Researcher: Which surface does this 81-residue minibinder cover on its target, peptide-methionine (S)-S-oxide reductase from Hexamita inflata?

The target sequence is MQTCYFSGGRFLHLYRIFYKIHGIVQLQAGYLNSVRKNPTIQLVNSGLTNAVECLQVQYNSQEITYEELINIFIKQINVFQLNCQGSDVGTQYRAGIYHNDSKHKQIANGILSTMQFNCKEKIQVDVCSIANFYVAEDQFQLNKMEKQLIS

The starting binder is MEEEIDGIRVRLLEKEKDSGRVEVIFELPNGKESSIYAAYRREGNDFRIVIEEIDPESNITDAKLIKLMERALSFVRKVYQ

This is the structural model for those sequences.
Amino acid sequence: MQTCYFSGGRFLHLYRIFYKIHGIVQLQAGYLNSVRKNPTIQLVNSGLTNAVECLQVQYNSQEITYEELINIFIKQINVFQLNCQGSDVGTQYRAGIYHNDSKHKQIANGILSTMQFNCKEKIQVDVCSIANFYVAEDQFQLNKMEKQLIS
Amino acid sequence: MEEEIDGIRVRLLEKEKDSGRVEVIFELPNGKESSIYAAYRREGNDFRIVIEEIDPESNITDAKLIKLMERALSFVRKVYQ
């Protein structure tokens, strides 16, 4: 079992990318890299903590690779938007791939560098280390959001 | 430079052309003063502010924190008028 972290838009948008992918074991909504412990969505939405809405992805690495997860992710987001995703504007919605080991960092940077080489616009997807991850309010967890995913 | 309104004091710590740092000083429920340190940066026609440092012993709500930082932004806007 391995864990990785992606941001880009609201929790619902992130769930729509990953919720049906074979090899994913668990998805958890949270706030990543907040300067304040256990922030509420209200504080995150203010932009004061520099946090992002983020999905923690637990996966079986024998069924799906980190590289495959990143490729799925970048195909489902607008990689050229700065501090927004679609119509969702704010630093909490910025796109990112987050790592806590050098192998994941190298894989993410390699994929984004190859993508950047093949396009003229600047790719705005961050590759950053993880400082912290705070589980979001219960209403944003997968079991509470399933209706919106099916419809 | 400094402004005080309703017991909230905002102090300019560093000022650059398009960025800087402020200290927000306020009273805790126990009557003691506490500080929040924040950085601001120009973003388009306005400023964005991010908390740099908050007293770990302070037990303020997220709602109050937002109000304090809105006061800090108001001060920053005046500084750059």

Modeller: It covers a short target helix and the flanking loops, from Val35 to Leu48, and reaches Thr91. The binder meets this patch with its fifth strand, a loop and its helix. The structures and binding outcomes I describe all come from computation, with none measured.

Researcher: Take each variant against the reference, the best design so far. Is the starting binder improved by V50W with D62Q?

Modeller: It appears not; predicted binding worsens greatly, and no reliable binding pose emerges. Binder Val50 only grazes target Gly47, Leu48 and Asn50, while Asp62, in the binder's helix, forms a salt bridge with target Arg36, hydrogen-bonds to Thr40 and rests against Thr40 and Leu43. Tryptophan adds bulk and glutamine removes the charge, so either could be responsible.

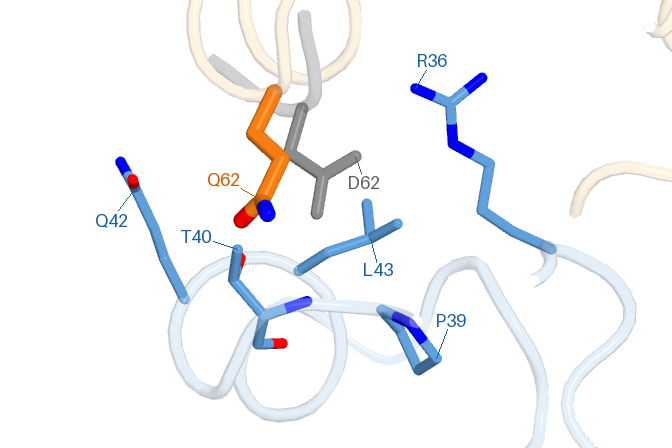
D62Q is overlaid on the reference pose near target Arg36, Thr40 and Leu43, with the old side chain gray, the new one orange and target residues blue. The close-ups each come from a single predicted structure, whose polar contacts are dashed; the text follows the consensus of the predictions, so the two can differ.

Researcher: What happens to binding with D62N alone?

Modeller: It probably deteriorates sharply, leaving no dependable pose. Asparagine has nearly the shape of aspartate and can still hydrogen-bond, but cannot form a salt bridge. I infer that the negative charge facing target Arg36 matters.

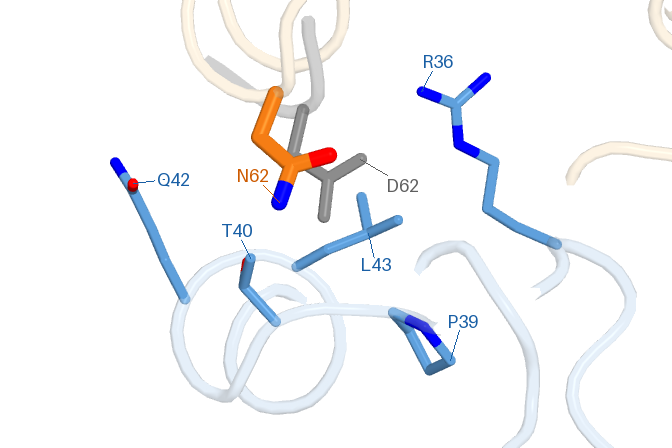
D62N is overlaid on the reference pose near target Arg36, Thr40 and Leu43.

Researcher: Does the variant with E43H and M69Q bind more tightly or more loosely?

Modeller: Far more loosely, by prediction, and its placement is uncertain. Binder Glu43, on the fourth strand, only brushes target Asn83, while Met69, on the helix, lies against target Leu48. A polar amide may suit that leucine poorly, but the two effects cannot be separated.

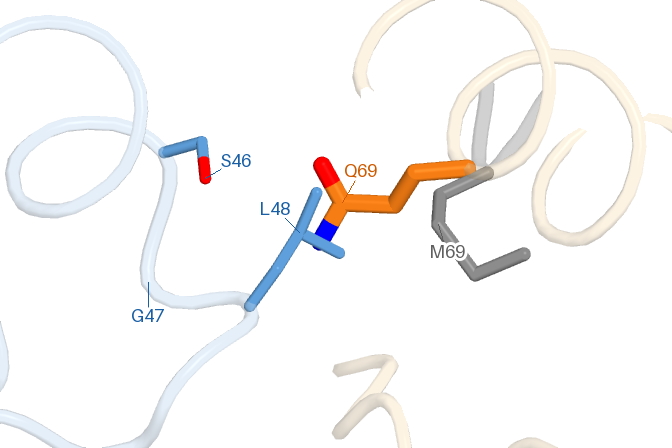
M69Q is overlaid on the reference pose near target Ser46, Gly47 and Leu48.

Researcher: Can I order I66K without worrying about losing binding?

Modeller: No, binding likely drops steeply, with no trustworthy pose. Ile66, on the binder's helix, sits against Gln42, Leu43 and Ser46 of the target helix. Lysine probably trades that compact nonpolar fit for a charge that is costly to bury.

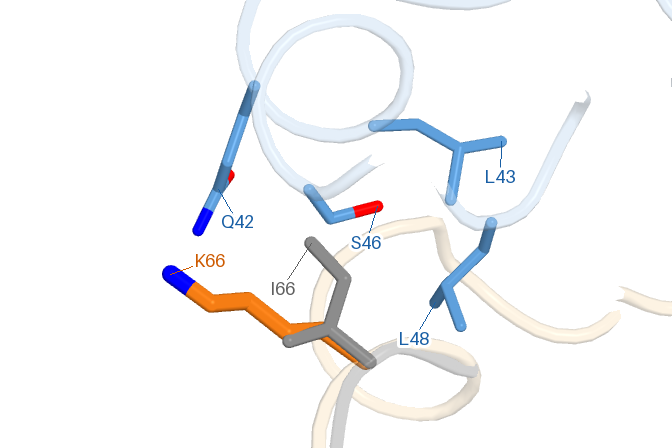
I66K is overlaid on the reference pose near target Gln42, Leu43 and Ser46.

Researcher: What would you anticipate from V50E?

Modeller: A decline in predicted binding, with the pose in doubt. Valine's light contact with target Gly47, Leu48 and Asn50 explains little. Glutamate favors strands less than valine does, so it may unsettle the binder's fifth strand.

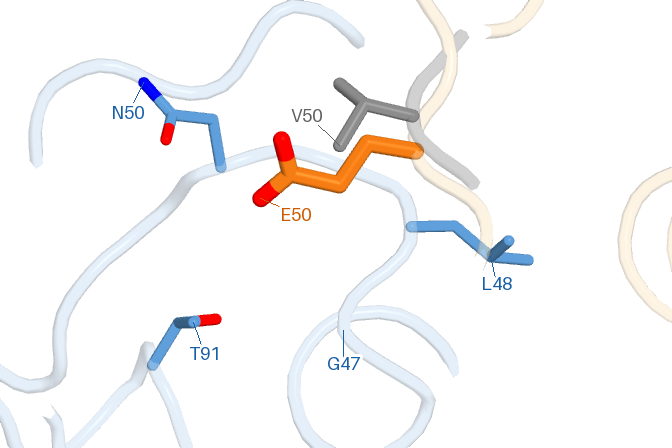
V50E is shown with target Gly47, Leu48, Asn50 and Thr91.

Researcher: Before I put I49L with M69I on the order sheet, does that hurt binding?

Modeller: Yes, modelled binding suffers badly, and no clear pose remains. Binder Ile49, on the fifth strand, skims target Gly47 and Leu48, and Met69 leans on Leu48. Both replacements are hydrophobic, so shape may be the trouble: one removes a branch near the strand's backbone, and the other adds one in the helix.

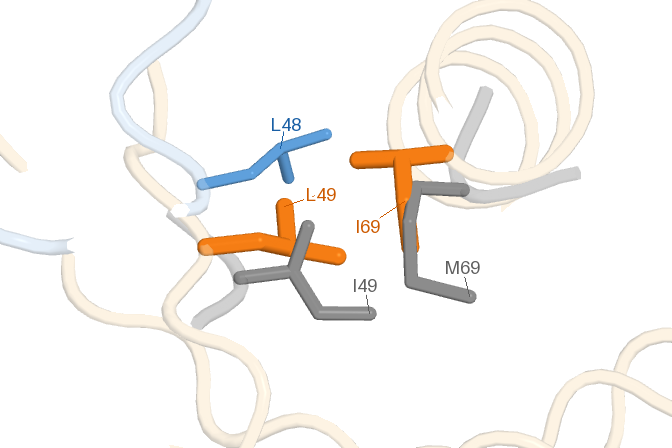
M69I and I49L are shown with target Leu48.

Researcher: Is the binder improved by T61Q with I66D?

Modeller: It appears not; computed binding is much worse, without a settled pose. Thr61, in the binder's loop, has only marginal contact with target Arg36. Aspartate at 66 would put a charge beside target Leu43, as lysine does, which makes it the likelier cause, though T61Q may contribute.

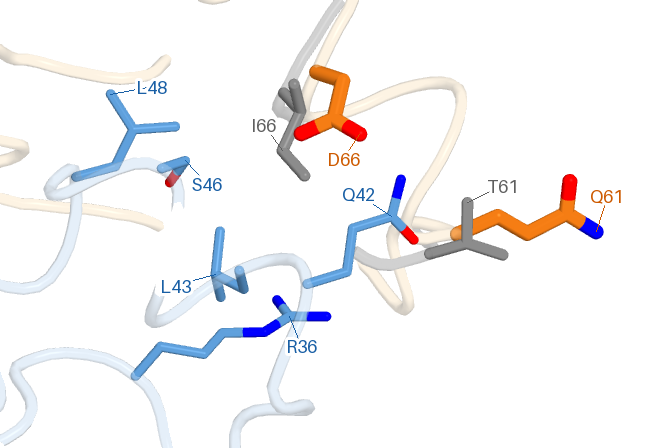
I66D and T61Q are overlaid on the reference pose near target Arg36, Gln42, Leu43 and Ser46.

Researcher: What happens when the binder carries T61S and L65I?

Modeller: Binding probably improves, and this variant becomes the reference. Binder Ser61 grazes target Arg36 as threonine does, and Ile65, in the helix, lies against Arg36 and Leu43 as leucine does. Both substitutions preserve the local chemistry, but the unchanged contacts neither explain the gain nor show which one supplies it.

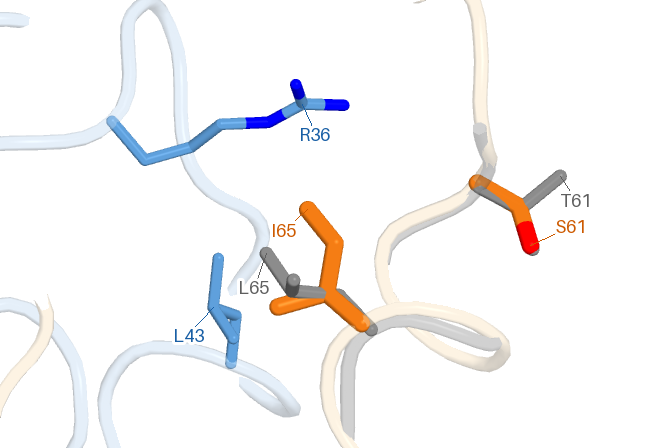
L65I and T61S are shown with target Arg36 and Leu43.

Researcher: Does adding I49L and I51Q make binding tighter or looser?

Modeller: Much looser, the prediction says, with no credible pose. Ile51, on the binder's fifth strand, nestles against target Val35 and Leu48 and makes a backbone hydrogen bond with Leu48. Glutamine could keep that bond but is a poor partner for those nonpolar side chains. However, I49L also appears in an earlier losing pair, so the blame is unresolved.

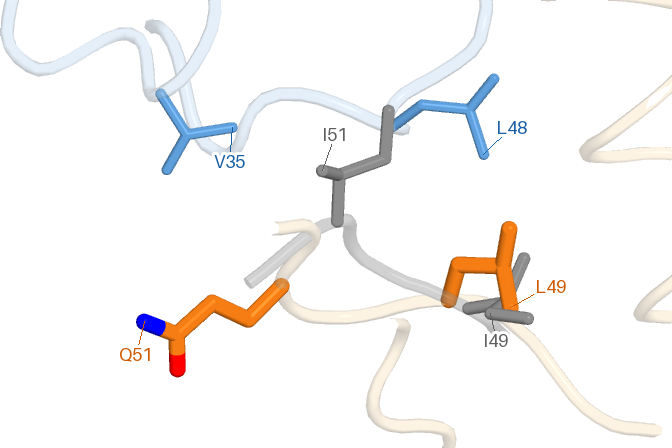
I51Q and I49L are overlaid on the reference pose near target Val35 and Leu48.

Researcher: Can I safely order I66R?

Modeller: No, binding likely falls a long way, and the pose is unreliable. Arginine replaces the binder isoleucine that fits against target Gln42, Leu43 and Ser46. With lysine and aspartate also in losing variants, this spot seems to disfavor charge of either sign.

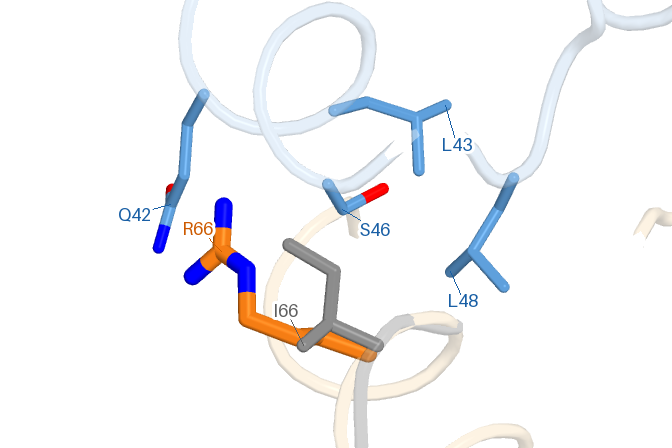
I66R is overlaid on the reference pose near target Gln42, Leu43 and Ser46.

Researcher: What do you expect from K32R with L73R?

Modeller: A predicted improvement, so both join the reference. Neither binder position, 32 on the fourth strand or 73 on the helix, holds a lasting target contact before or after. Elsewhere, binder Ile49 now settles against target Leu48. That suggests an indirect effect, which I cannot assign to either substitution.

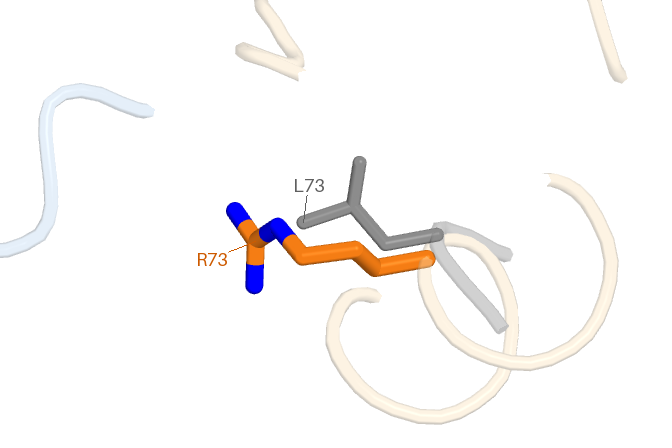
L73R is shown, with no target residue close enough to draw.

Researcher: Before I order I51P, does it hurt binding?

Modeller: Yes, predicted binding suffers heavily, and no convincing pose is left. Proline lacks a backbone amide hydrogen and distorts strands. It probably disrupts both the binder's backbone bond to target Leu48 and the fit against Val35 and Leu48.

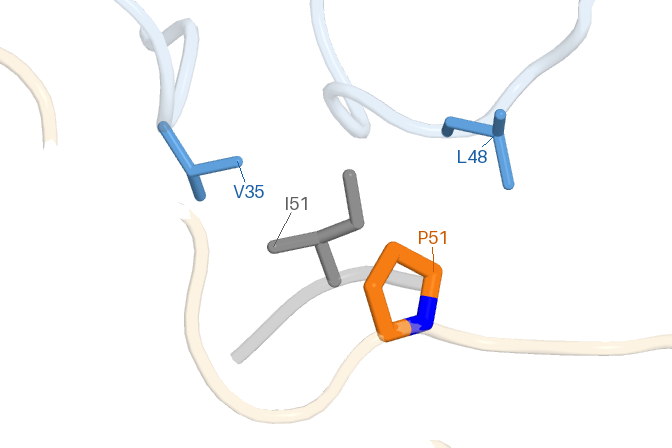
I51P is shown with target Val35 and Leu48.

Researcher: Is the binder improved by S58A?

Modeller: It appears so in the model, and the reference now includes it. This binder loop position just brushes target Arg36 as either serine or alanine. The hydroxyl seems dispensable, but the contacts do not account for the gain.

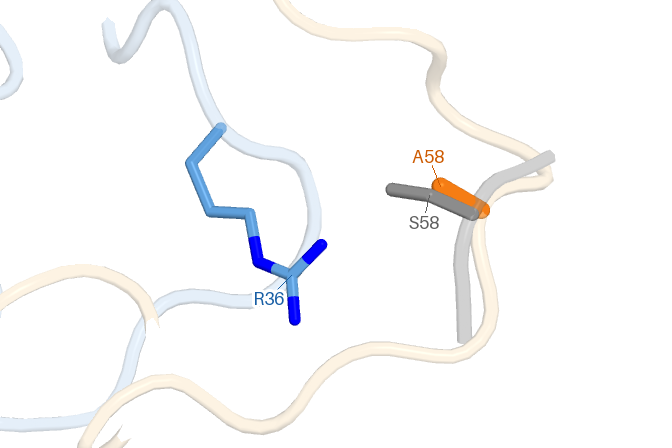
S58A is shown with target Arg36.

Researcher: What happens with I54L and M69G together?

Modeller: Binding probably deteriorates. Ile54, in a binder loop, lightly touches target Val35 and Arg36, whereas leucine grazes only Arg36. Glycine at 69 gives up most of methionine's contact with target Leu48. Either loss could matter.

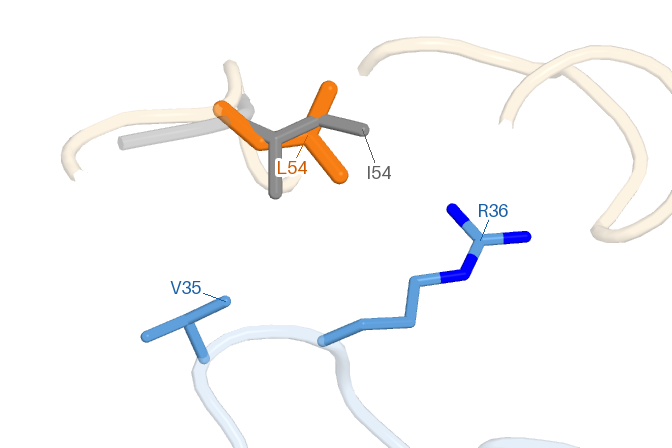
I54L is shown with target Val35 and Arg36.

Researcher: Is binding tighter or looser with R9K and I54L?

Modeller: Looser than the reference, as modelled. Binder position 9, on the second strand, makes no sustained target contact with either side chain. Leu54 actually sits more snugly against target Val35 and Arg36 here, so the contacts do not explain the decline. I54L is common to both losing pairs, which makes it suspect without isolating it.

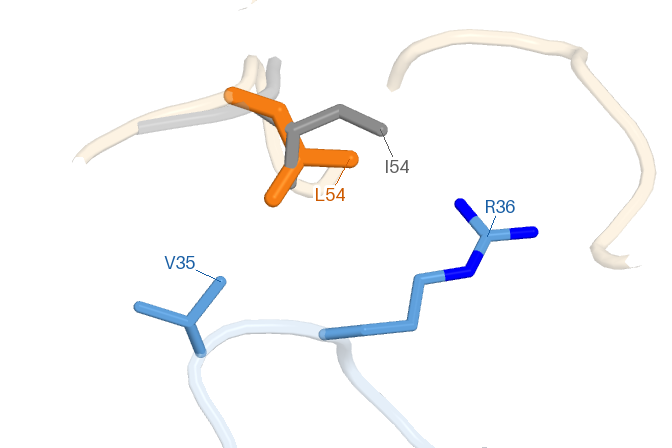
I54L is shown beside target Val35 and Arg36.

Researcher: Can I order L28A with K67E without losing binding?

Modeller: No, binding likely drops. Neither binder position, 28 on the third strand or 67 on the helix, keeps up a target contact before or after, so the interface offers no explanation. Shrinking the leucine or reversing the charge might disturb the binder's own fold.

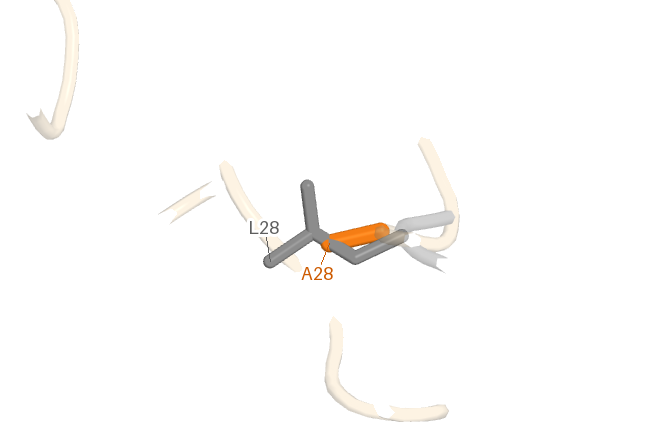
L28A is shown, with no target residue close enough to draw.

Researcher: What would you anticipate from R71Q?

Modeller: Essentially no change in predicted binding, so the reference stays. Neither arginine nor glutamine at this position on the binder's helix engages the target steadily, and the charge seems unnecessary.

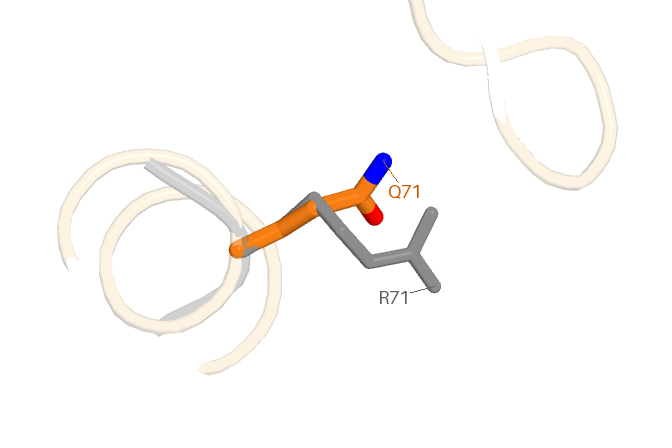
R71Q is shown, with no target residue close enough to draw.

Researcher: Before I list K64Y with M69G, does that hurt binding?

Modeller: No, it is predicted to be essentially neutral, and the reference is kept. Position 64 on the binder's helix has no persistent target contact as lysine or tyrosine, and Gly69 again only skims target Leu48. Unless tyrosine compensates, methionine's contact is dispensable here, which adds to the suspicion of I54L in the earlier pair.

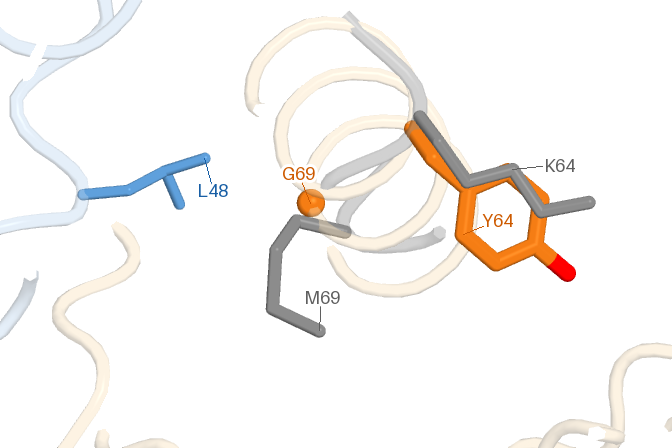
M69G and K64Y are shown with target Leu48.

Researcher: Which design comes out best overall?

Modeller: The one carrying K32R, S58A, T61S, L65I and L73R. It is predicted to bind far better than the start, with a confidently modelled interface.

Its sequence is MEEEIDGIRVRLLEKEKDSGRVEVIFELPNGRESSIYAAYRREGNDFRIVIEEIDPEANISDAKIIKLMERARSFVRKVYQ

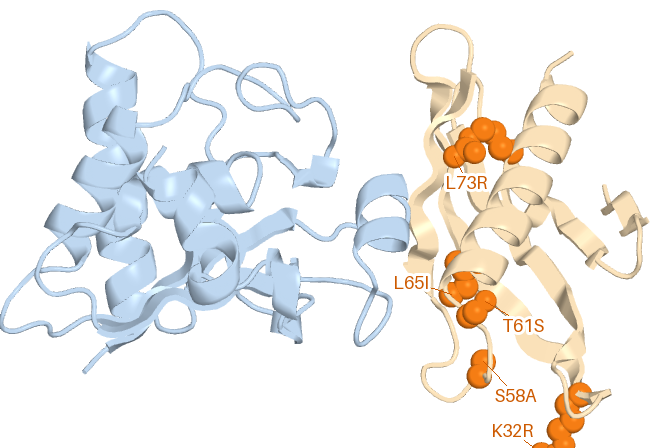
The final complex shows the target in pale blue, the binder in pale orange and the side chains that differ from the start as orange spheres.

Researcher: What does this target want from a binder?

Modeller: The predictions favor aspartate at binder position 62, paired with target Arg36 and hydrogen-bonded to Thr40; even asparagine is a poor stand-in. They favor nonpolar isoleucine at 66 against target Gln42 and Leu43, and at 51 against Val35 and Leu48, with the backbone bond to Leu48 intact. Around these, binder Ile49 and Met69 cover target Leu48, Ile65 and the backbone of Ile60 hold Arg36, and Pro56 rests on Lys37. Met69 looks less essential, although variants with glutamine or isoleucine there fare badly.

They argue against charge at binder position 66, proline at 51 and glutamate at 50, and less certainly against leucine at 49 or 54. The computed gains come from conservative substitutions in and around the contact patch and from a pair outside it, with the central contacts preserved.